# Designing a nanobody against an SprT-like protein

The target was an SprT-like domain-containing protein from a Candidatus Aminicenantes bacterium.

Target sequence: MNQKQLERKVRYWQKKLKLDHWDISCALVGDKAIEGWGFSSVQTDYLNSHMKIKDPRFYEIPEHEKEEEFERAVIHELLHCHTAALRPRKAKGIVSDEEKCVVLLERAFYDLHKEIYE

Starting nanobody, numbered sequentially along the chain: QVQLQESGGGLVQAGGSLRLSCAASGIKFPFNLWAWYRQTPGKQRERIAIIFFGGVTMYVDSVKGRFTISRDDAKNTMYLQMNSLIPEDTAVYYCNLREFSSSGVEDFWGRGTQVTVSS

All the structures and binding effects here came from computation rather than measurement.

## Trial 1

We began in the binder's CDR2 with Phe52Asn. The starting design had no reliable placement on the target, so we could not say what Phe52 touched. The variant was predicted to bind more weakly. It had no clear placement either, leaving the loss unexplained, and Phe52 stayed.

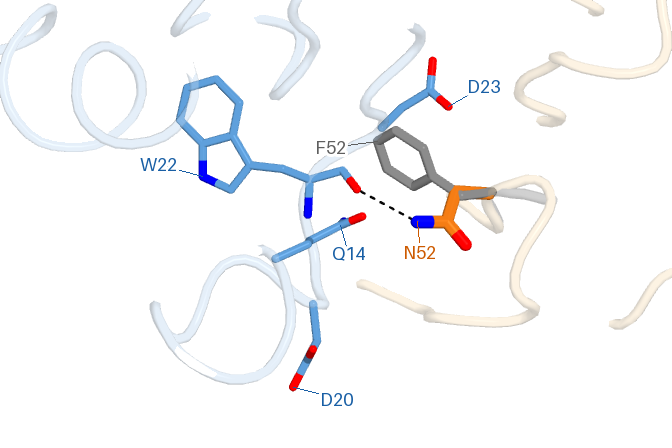
Phe52Asn near target Gln14, Asp20, Trp22 and Asp23, with old side chains gray, new ones orange and target residues blue. Here and below, any dashes link polar atoms that lie close in one sampled model; the text goes by what most predictions agree on, which may be fewer bonds.

## Trial 2

Next came Phe29Tyr/Pro at two sites, written in full as Phe29Tyr/Phe52Pro, in CDR1 and CDR2. Neither phenylalanine had known partners. The modelled interaction got weaker, and the pair was dropped. Proline restricts a backbone, but with the complex still uncertain we could not blame either edit.

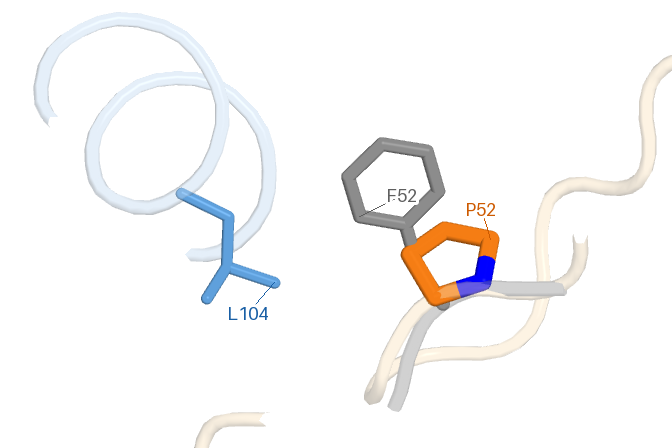
Phe52Pro beside target Leu104.

## Trial 3

Phe53Trp enlarged a CDR2 ring whose contacts were likewise unknown. This was expected to reduce affinity. No dependable binding arrangement emerged to tell us why, and we kept the starting design.

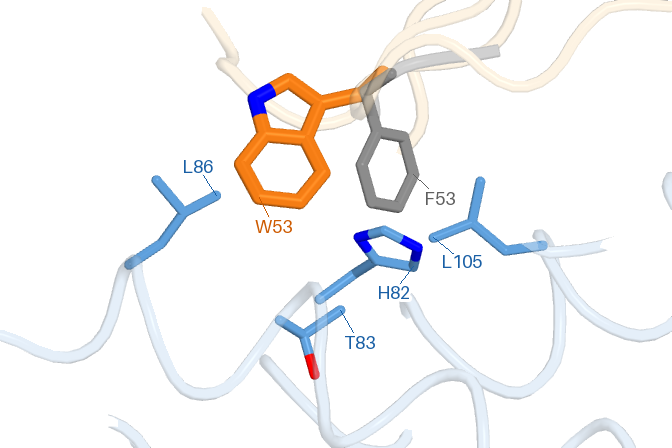
Phe53Trp with target His82, Thr83, Leu86 and Leu105.

## Trial 4

Ile50Tyr/Phe100Met added a ring in CDR2 and removed one in CDR3, at positions with no established contacts. Predicted binding was weaker. The nanobody's placement remained unresolved, and neither edit was kept.

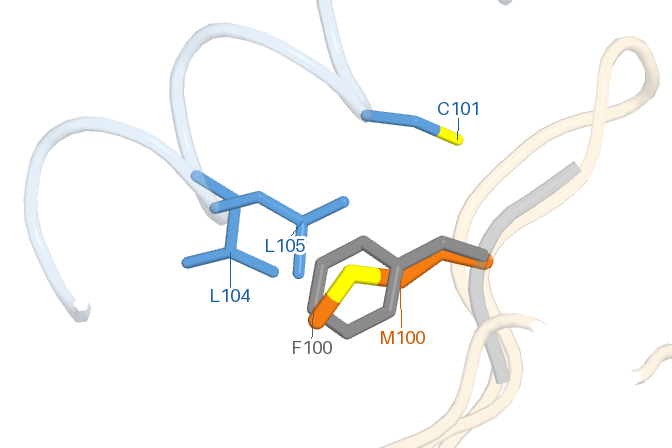
Phe100Met with target Cys101, Leu104 and Leu105.

## Trial 5

With Phe53Ser, a small polar side chain replaced the ring, whose partners were still unknown. The modelled interaction weakened, so Phe53 remained. Both a larger and a smaller residue had now lost here, without a trustworthy structure to explain either.

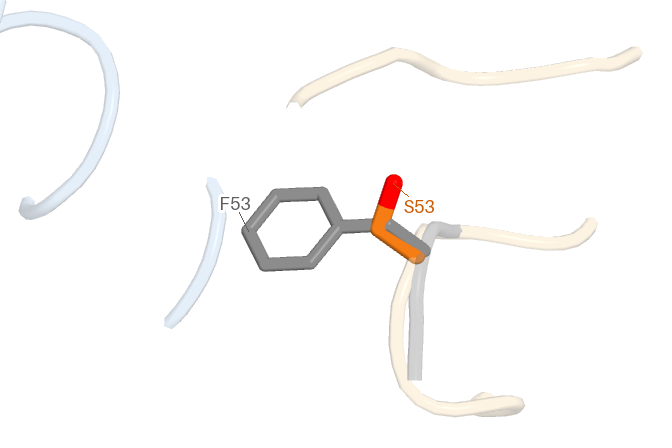
Phe53Ser, with no target residue near enough to draw.

## Trial 6

Phe29Asn/Tyr59Leu removed aromatic rings from CDR1 and CDR2, neither with defined contacts. The pair was expected to enhance affinity, and it became the best design so far.

Now we had a credible complex. Yet Asn29 made no consistent contact, and Leu59 only grazed target Ile116 and Tyr117. The effect may have been indirect, perhaps through loop shape, and we could not credit either edit alone.

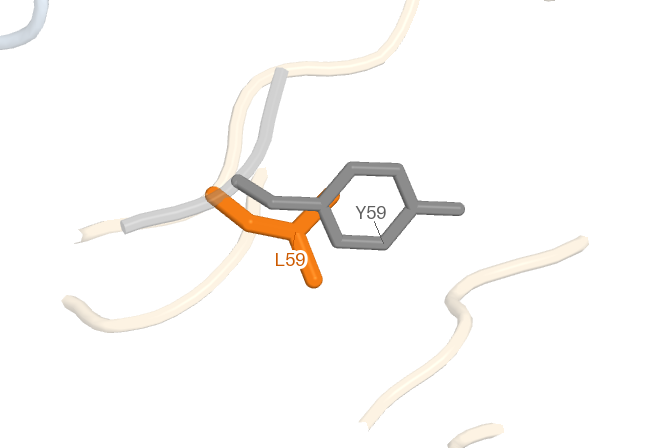
Tyr59Leu, with no target residue close enough to show.

## Trial 7

Consider Met58Tyr, in CDR2. The methionine lay against target Phe109, Leu112, His113, Ile116 and Tyr117, a largely hydrophobic helix face. The variant was predicted to bind far more weakly, and the model could no longer place it reliably. A flexible chain probably followed that surface in a way a rigid ring could not. Met58 stayed.

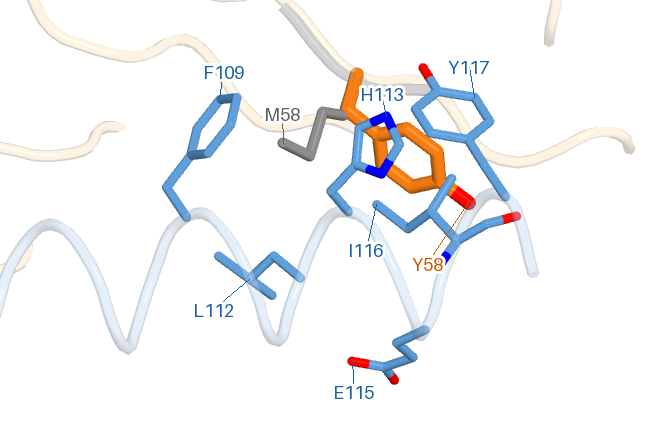
Met58Tyr with target Phe109, Leu112, His113, Glu115, Ile116 and Tyr117.

## Trial 8

Ile50Tyr/Phe52Val changed neighbors on that same face, where binder Ile50 met target Leu112 and binder Phe52 met target Phe109. The modelled interaction got much weaker, and no clear complex survived. Tyrosine may have crowded one site, or valine may have left a gap at the other. We kept neither.

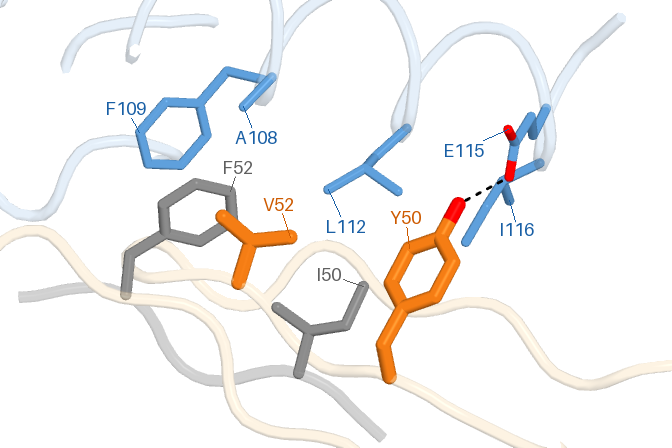
Ile50Tyr/Phe52Val with target Ala108, Phe109, Leu112, Glu115 and Ile116.

## Trial 9

Then came Phe31Leu/Ser102Arg. In CDR1, Phe31 rested on target Thr83, Leu86, Cys101 and Leu105, while in CDR3, Ser102 touched target Asp97 and Lys100. The edits were expected to reduce affinity and were dropped. Placement became uncertain. Leucine may have covered less of the patch, or arginine may have been unwelcome beside the lysine.

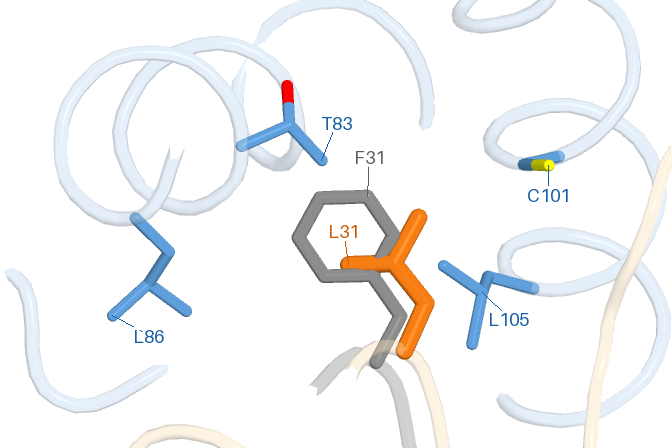
Phe31Leu with target Thr83, Leu86, Cys101 and Leu105.

## Trial 10

Pro30Ile/Ser102Trp replaced a CDR1 proline that leaned on target Leu86, along with the serine beside target Asp97 and Lys100. Predicted binding was far weaker, with no settled arrangement, and the pair was discarded. Proline may have held its loop in shape, or tryptophan may have been too bulky for that charged site.

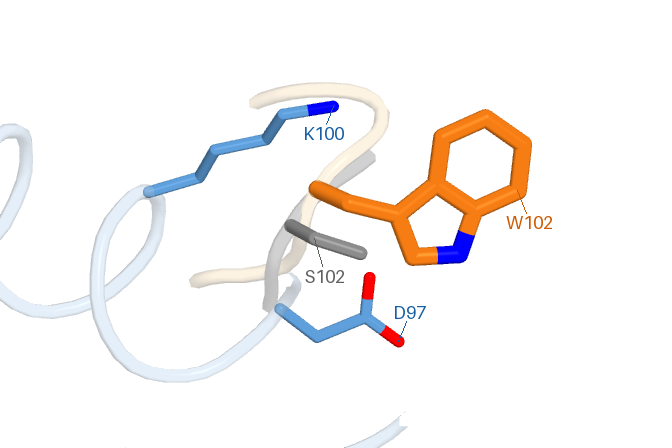
Ser102Trp with target Asp97 and Lys100.

## Trial 11

Phe31Tyr/Phe53Met altered two rings on a shared patch. Both touched target Leu86 and Leu105, with Phe31 also reaching Thr83 and Cys101, and Phe53 reaching His82. This variant was predicted to bind more tightly and became the best design so far.

Tyr31 kept Thr83, Cys101 and Leu105, while Met53 kept its predecessor's partners and added Thr83. Elsewhere, the backbone of binder Leu59 gained a hydrogen bond to target Tyr117. A pliable methionine beside a retained ring may have fitted better, though the edits' contributions could not be separated.

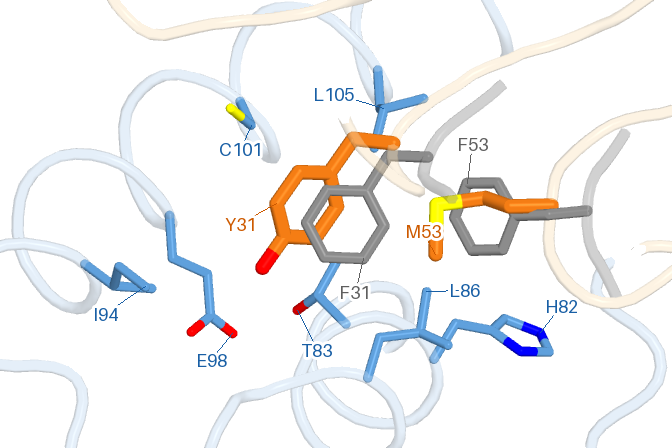
Phe31Tyr/Phe53Met with target His82, Thr83, Leu86, Ile94, Glu98, Cys101 and Leu105.

## Trial 12

Leu59Tyr/Ser101Thr restored the original residue at the position bonded to target Tyr117, and enlarged a CDR3 serine that brushed target Cys101 and Leu104. Predicted affinity was essentially unchanged, so the edits were not adopted.

Tyr59 made the same hydrogen bond, and Thr101 the same light contacts. A bond made by the backbone need not depend on the side chain, which probably explained the tolerance at position 59.

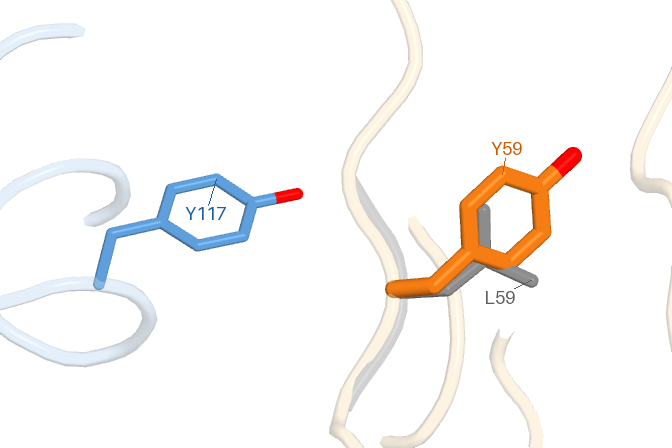
Leu59Tyr beside target Tyr117.

## Trial 13

Phe100Gln/Ser101Ala both fell in CDR3. Phe100 sat on target Leu104, Leu105 and Ala108, and Ser101 only skimmed Cys101 and Leu104. The modelled interaction became far weaker, and the complex lost definition. A polar amide on that oily patch seemed the likelier cause, although it was not tested alone. Both edits were dropped.

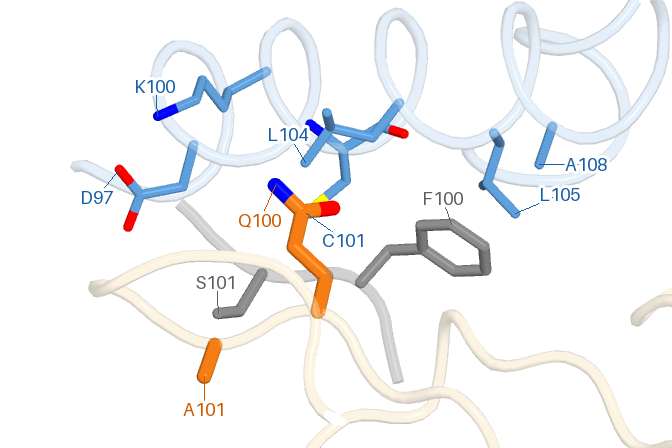
Phe100Gln/Ser101Ala with target Asp97, Lys100, Cys101, Leu104, Leu105 and Ala108.

## Trial 14

Back in CDR1 came Tyr31Lys/Leu33Asn. Tyr31 lay on target Thr83, Cys101 and Leu105, and Leu33 lightly touched Ala108 and Leu112. These edits were expected to reduce affinity sharply and were not kept. The variant had no reliable placement, plausibly because charged and polar groups now faced a mostly nonpolar surface.

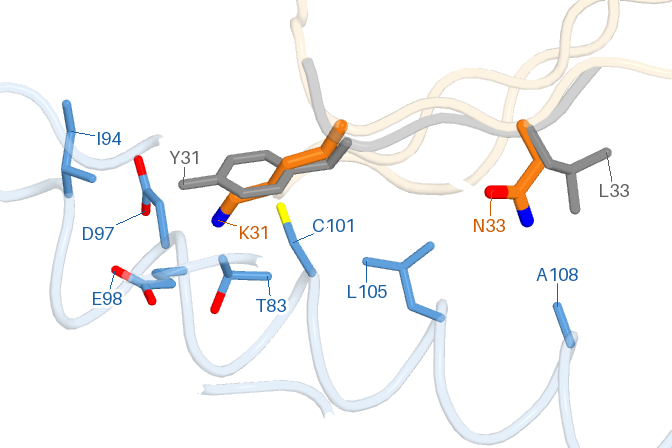
Tyr31Lys/Leu33Asn with target Thr83, Ile94, Asp97, Glu98, Cys101, Leu105 and Ala108.

## Trial 15

In Asn32Arg/Ser102Asn, the CDR1 asparagine had no regular partner, while Ser102 touched target Asp97 and hydrogen-bonded through its backbone to target Lys100. The variant was predicted to bind much more weakly and was set aside. Its position on the target was unclear, and the old contacts offered no obvious explanation.

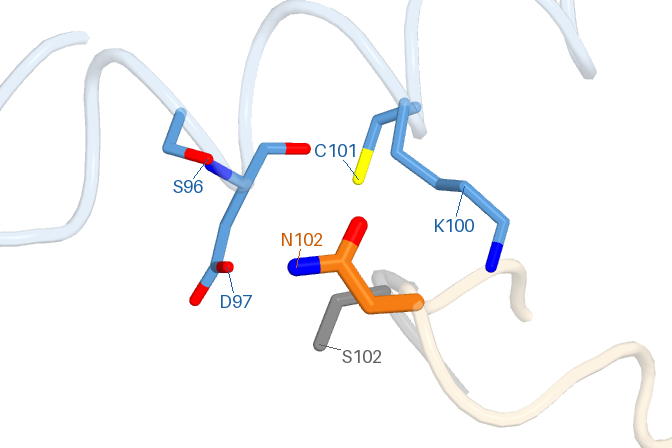
Ser102Asn with target Ser96, Asp97, Lys100 and Cys101.

## Trial 16

Met58Asn returned us to the methionine spanning target Phe109, Leu112, His113, Ile116 and Tyr117. The modelled interaction got far weaker, no dependable complex formed, and Met58 stayed. Taken with the tyrosine result, this suggested that the site needed a side chain both hydrophobic and flexible, with enough reach to cross the helix face.

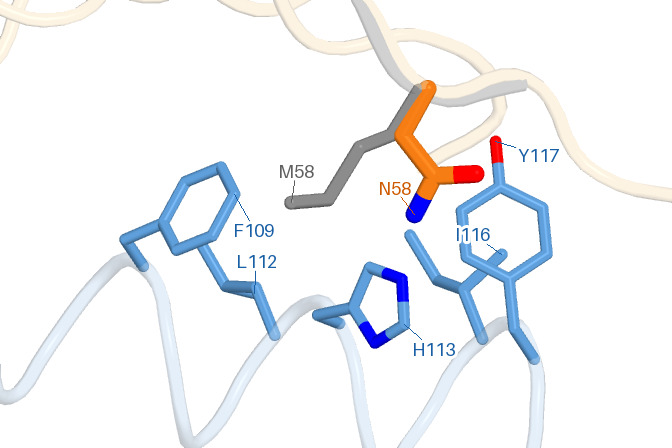
Met58Asn with target Phe109, Leu112, His113, Ile116 and Tyr117.

## Trial 17

Ser102His changed only the serine that touched target Asp97 and bonded to Lys100. It was expected to enhance affinity, and we kept it.

His102 lost the Lys100 bond but lay against target Ile94 and Asp97. Binder Pro30 gained contact with target Pro88, and Tyr31 gained Glu98 and a hydrogen bond to the Thr83 backbone. Meanwhile, Tyr31 left Leu105, and binder Val56 left target Phe109.

A compact polar ring may have suited this mixed nonpolar and acidic loop. Arginine, tryptophan and asparagine had each been tried here alongside another edit, so those losses could not be pinned on this position.

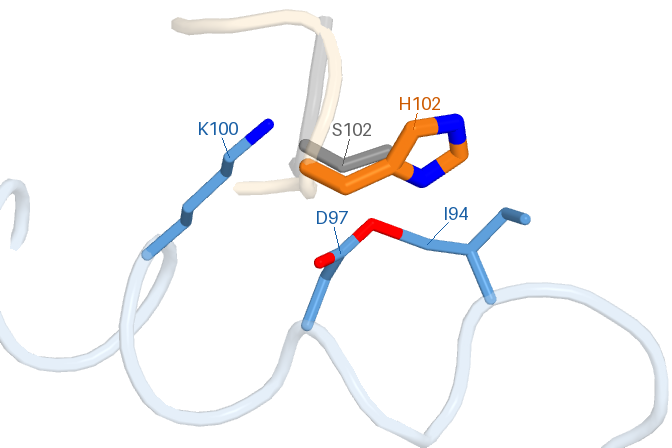
Ser102His with target Ile94, Asp97 and Lys100.

## What the predictions favor

The best design overall carried Phe29Asn/Phe31Tyr/Phe53Met/Tyr59Leu/Ser102His. It was predicted to bind far more tightly than the start, with moderate confidence in its modelled interface.

Final sequence: QVQLQESGGGLVQAGGSLRLSCAASGIKNPYNLWAWYRQTPGKQRERIAIIFMGGVTMLVDSVKGRFTISRDDAKNTMYLQMNSLIPEDTAVYYCNLREFSHSGVEDFWGRGTQVTVSS

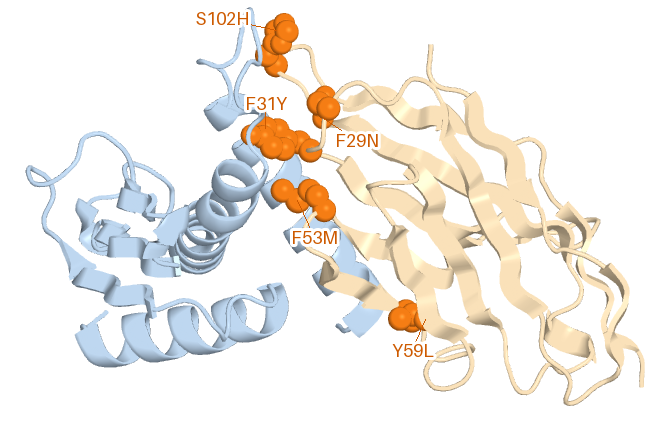
The final complex, with the target pale blue, the binder pale orange and side chains that differ from the start as orange spheres.

So what did this target want? Above all, the predictions favored hydrophobic coverage of its helices. The clearest case was flexible binder Met58 across target Phe109, Leu112, His113, Ile116 and Tyr117, supported by binder Ile50 on Leu112 and Phe52 on Phe109. Binder Phe100 covered target Leu104, Leu105 and Ala108. Around target Thr83 and Leu86, the favored combination was an aromatic Tyr31 and a pliable Met53, with Pro30 alongside.

Polar contacts completed the modelled interface. Binder His102 met the target loop at Ile94 and Asp97, framework Arg47 formed a salt bridge with target Glu115, and the backbones of binder Gly55 and Leu59 bonded to target Lys18 and Tyr117.

The predictions argued against tyrosine or asparagine at binder position 58. Less directly, since those edits came in pairs, they discouraged replacing Pro30 or Ile50, or giving up the rings at 31, 52 and 100, especially for polar or charged side chains.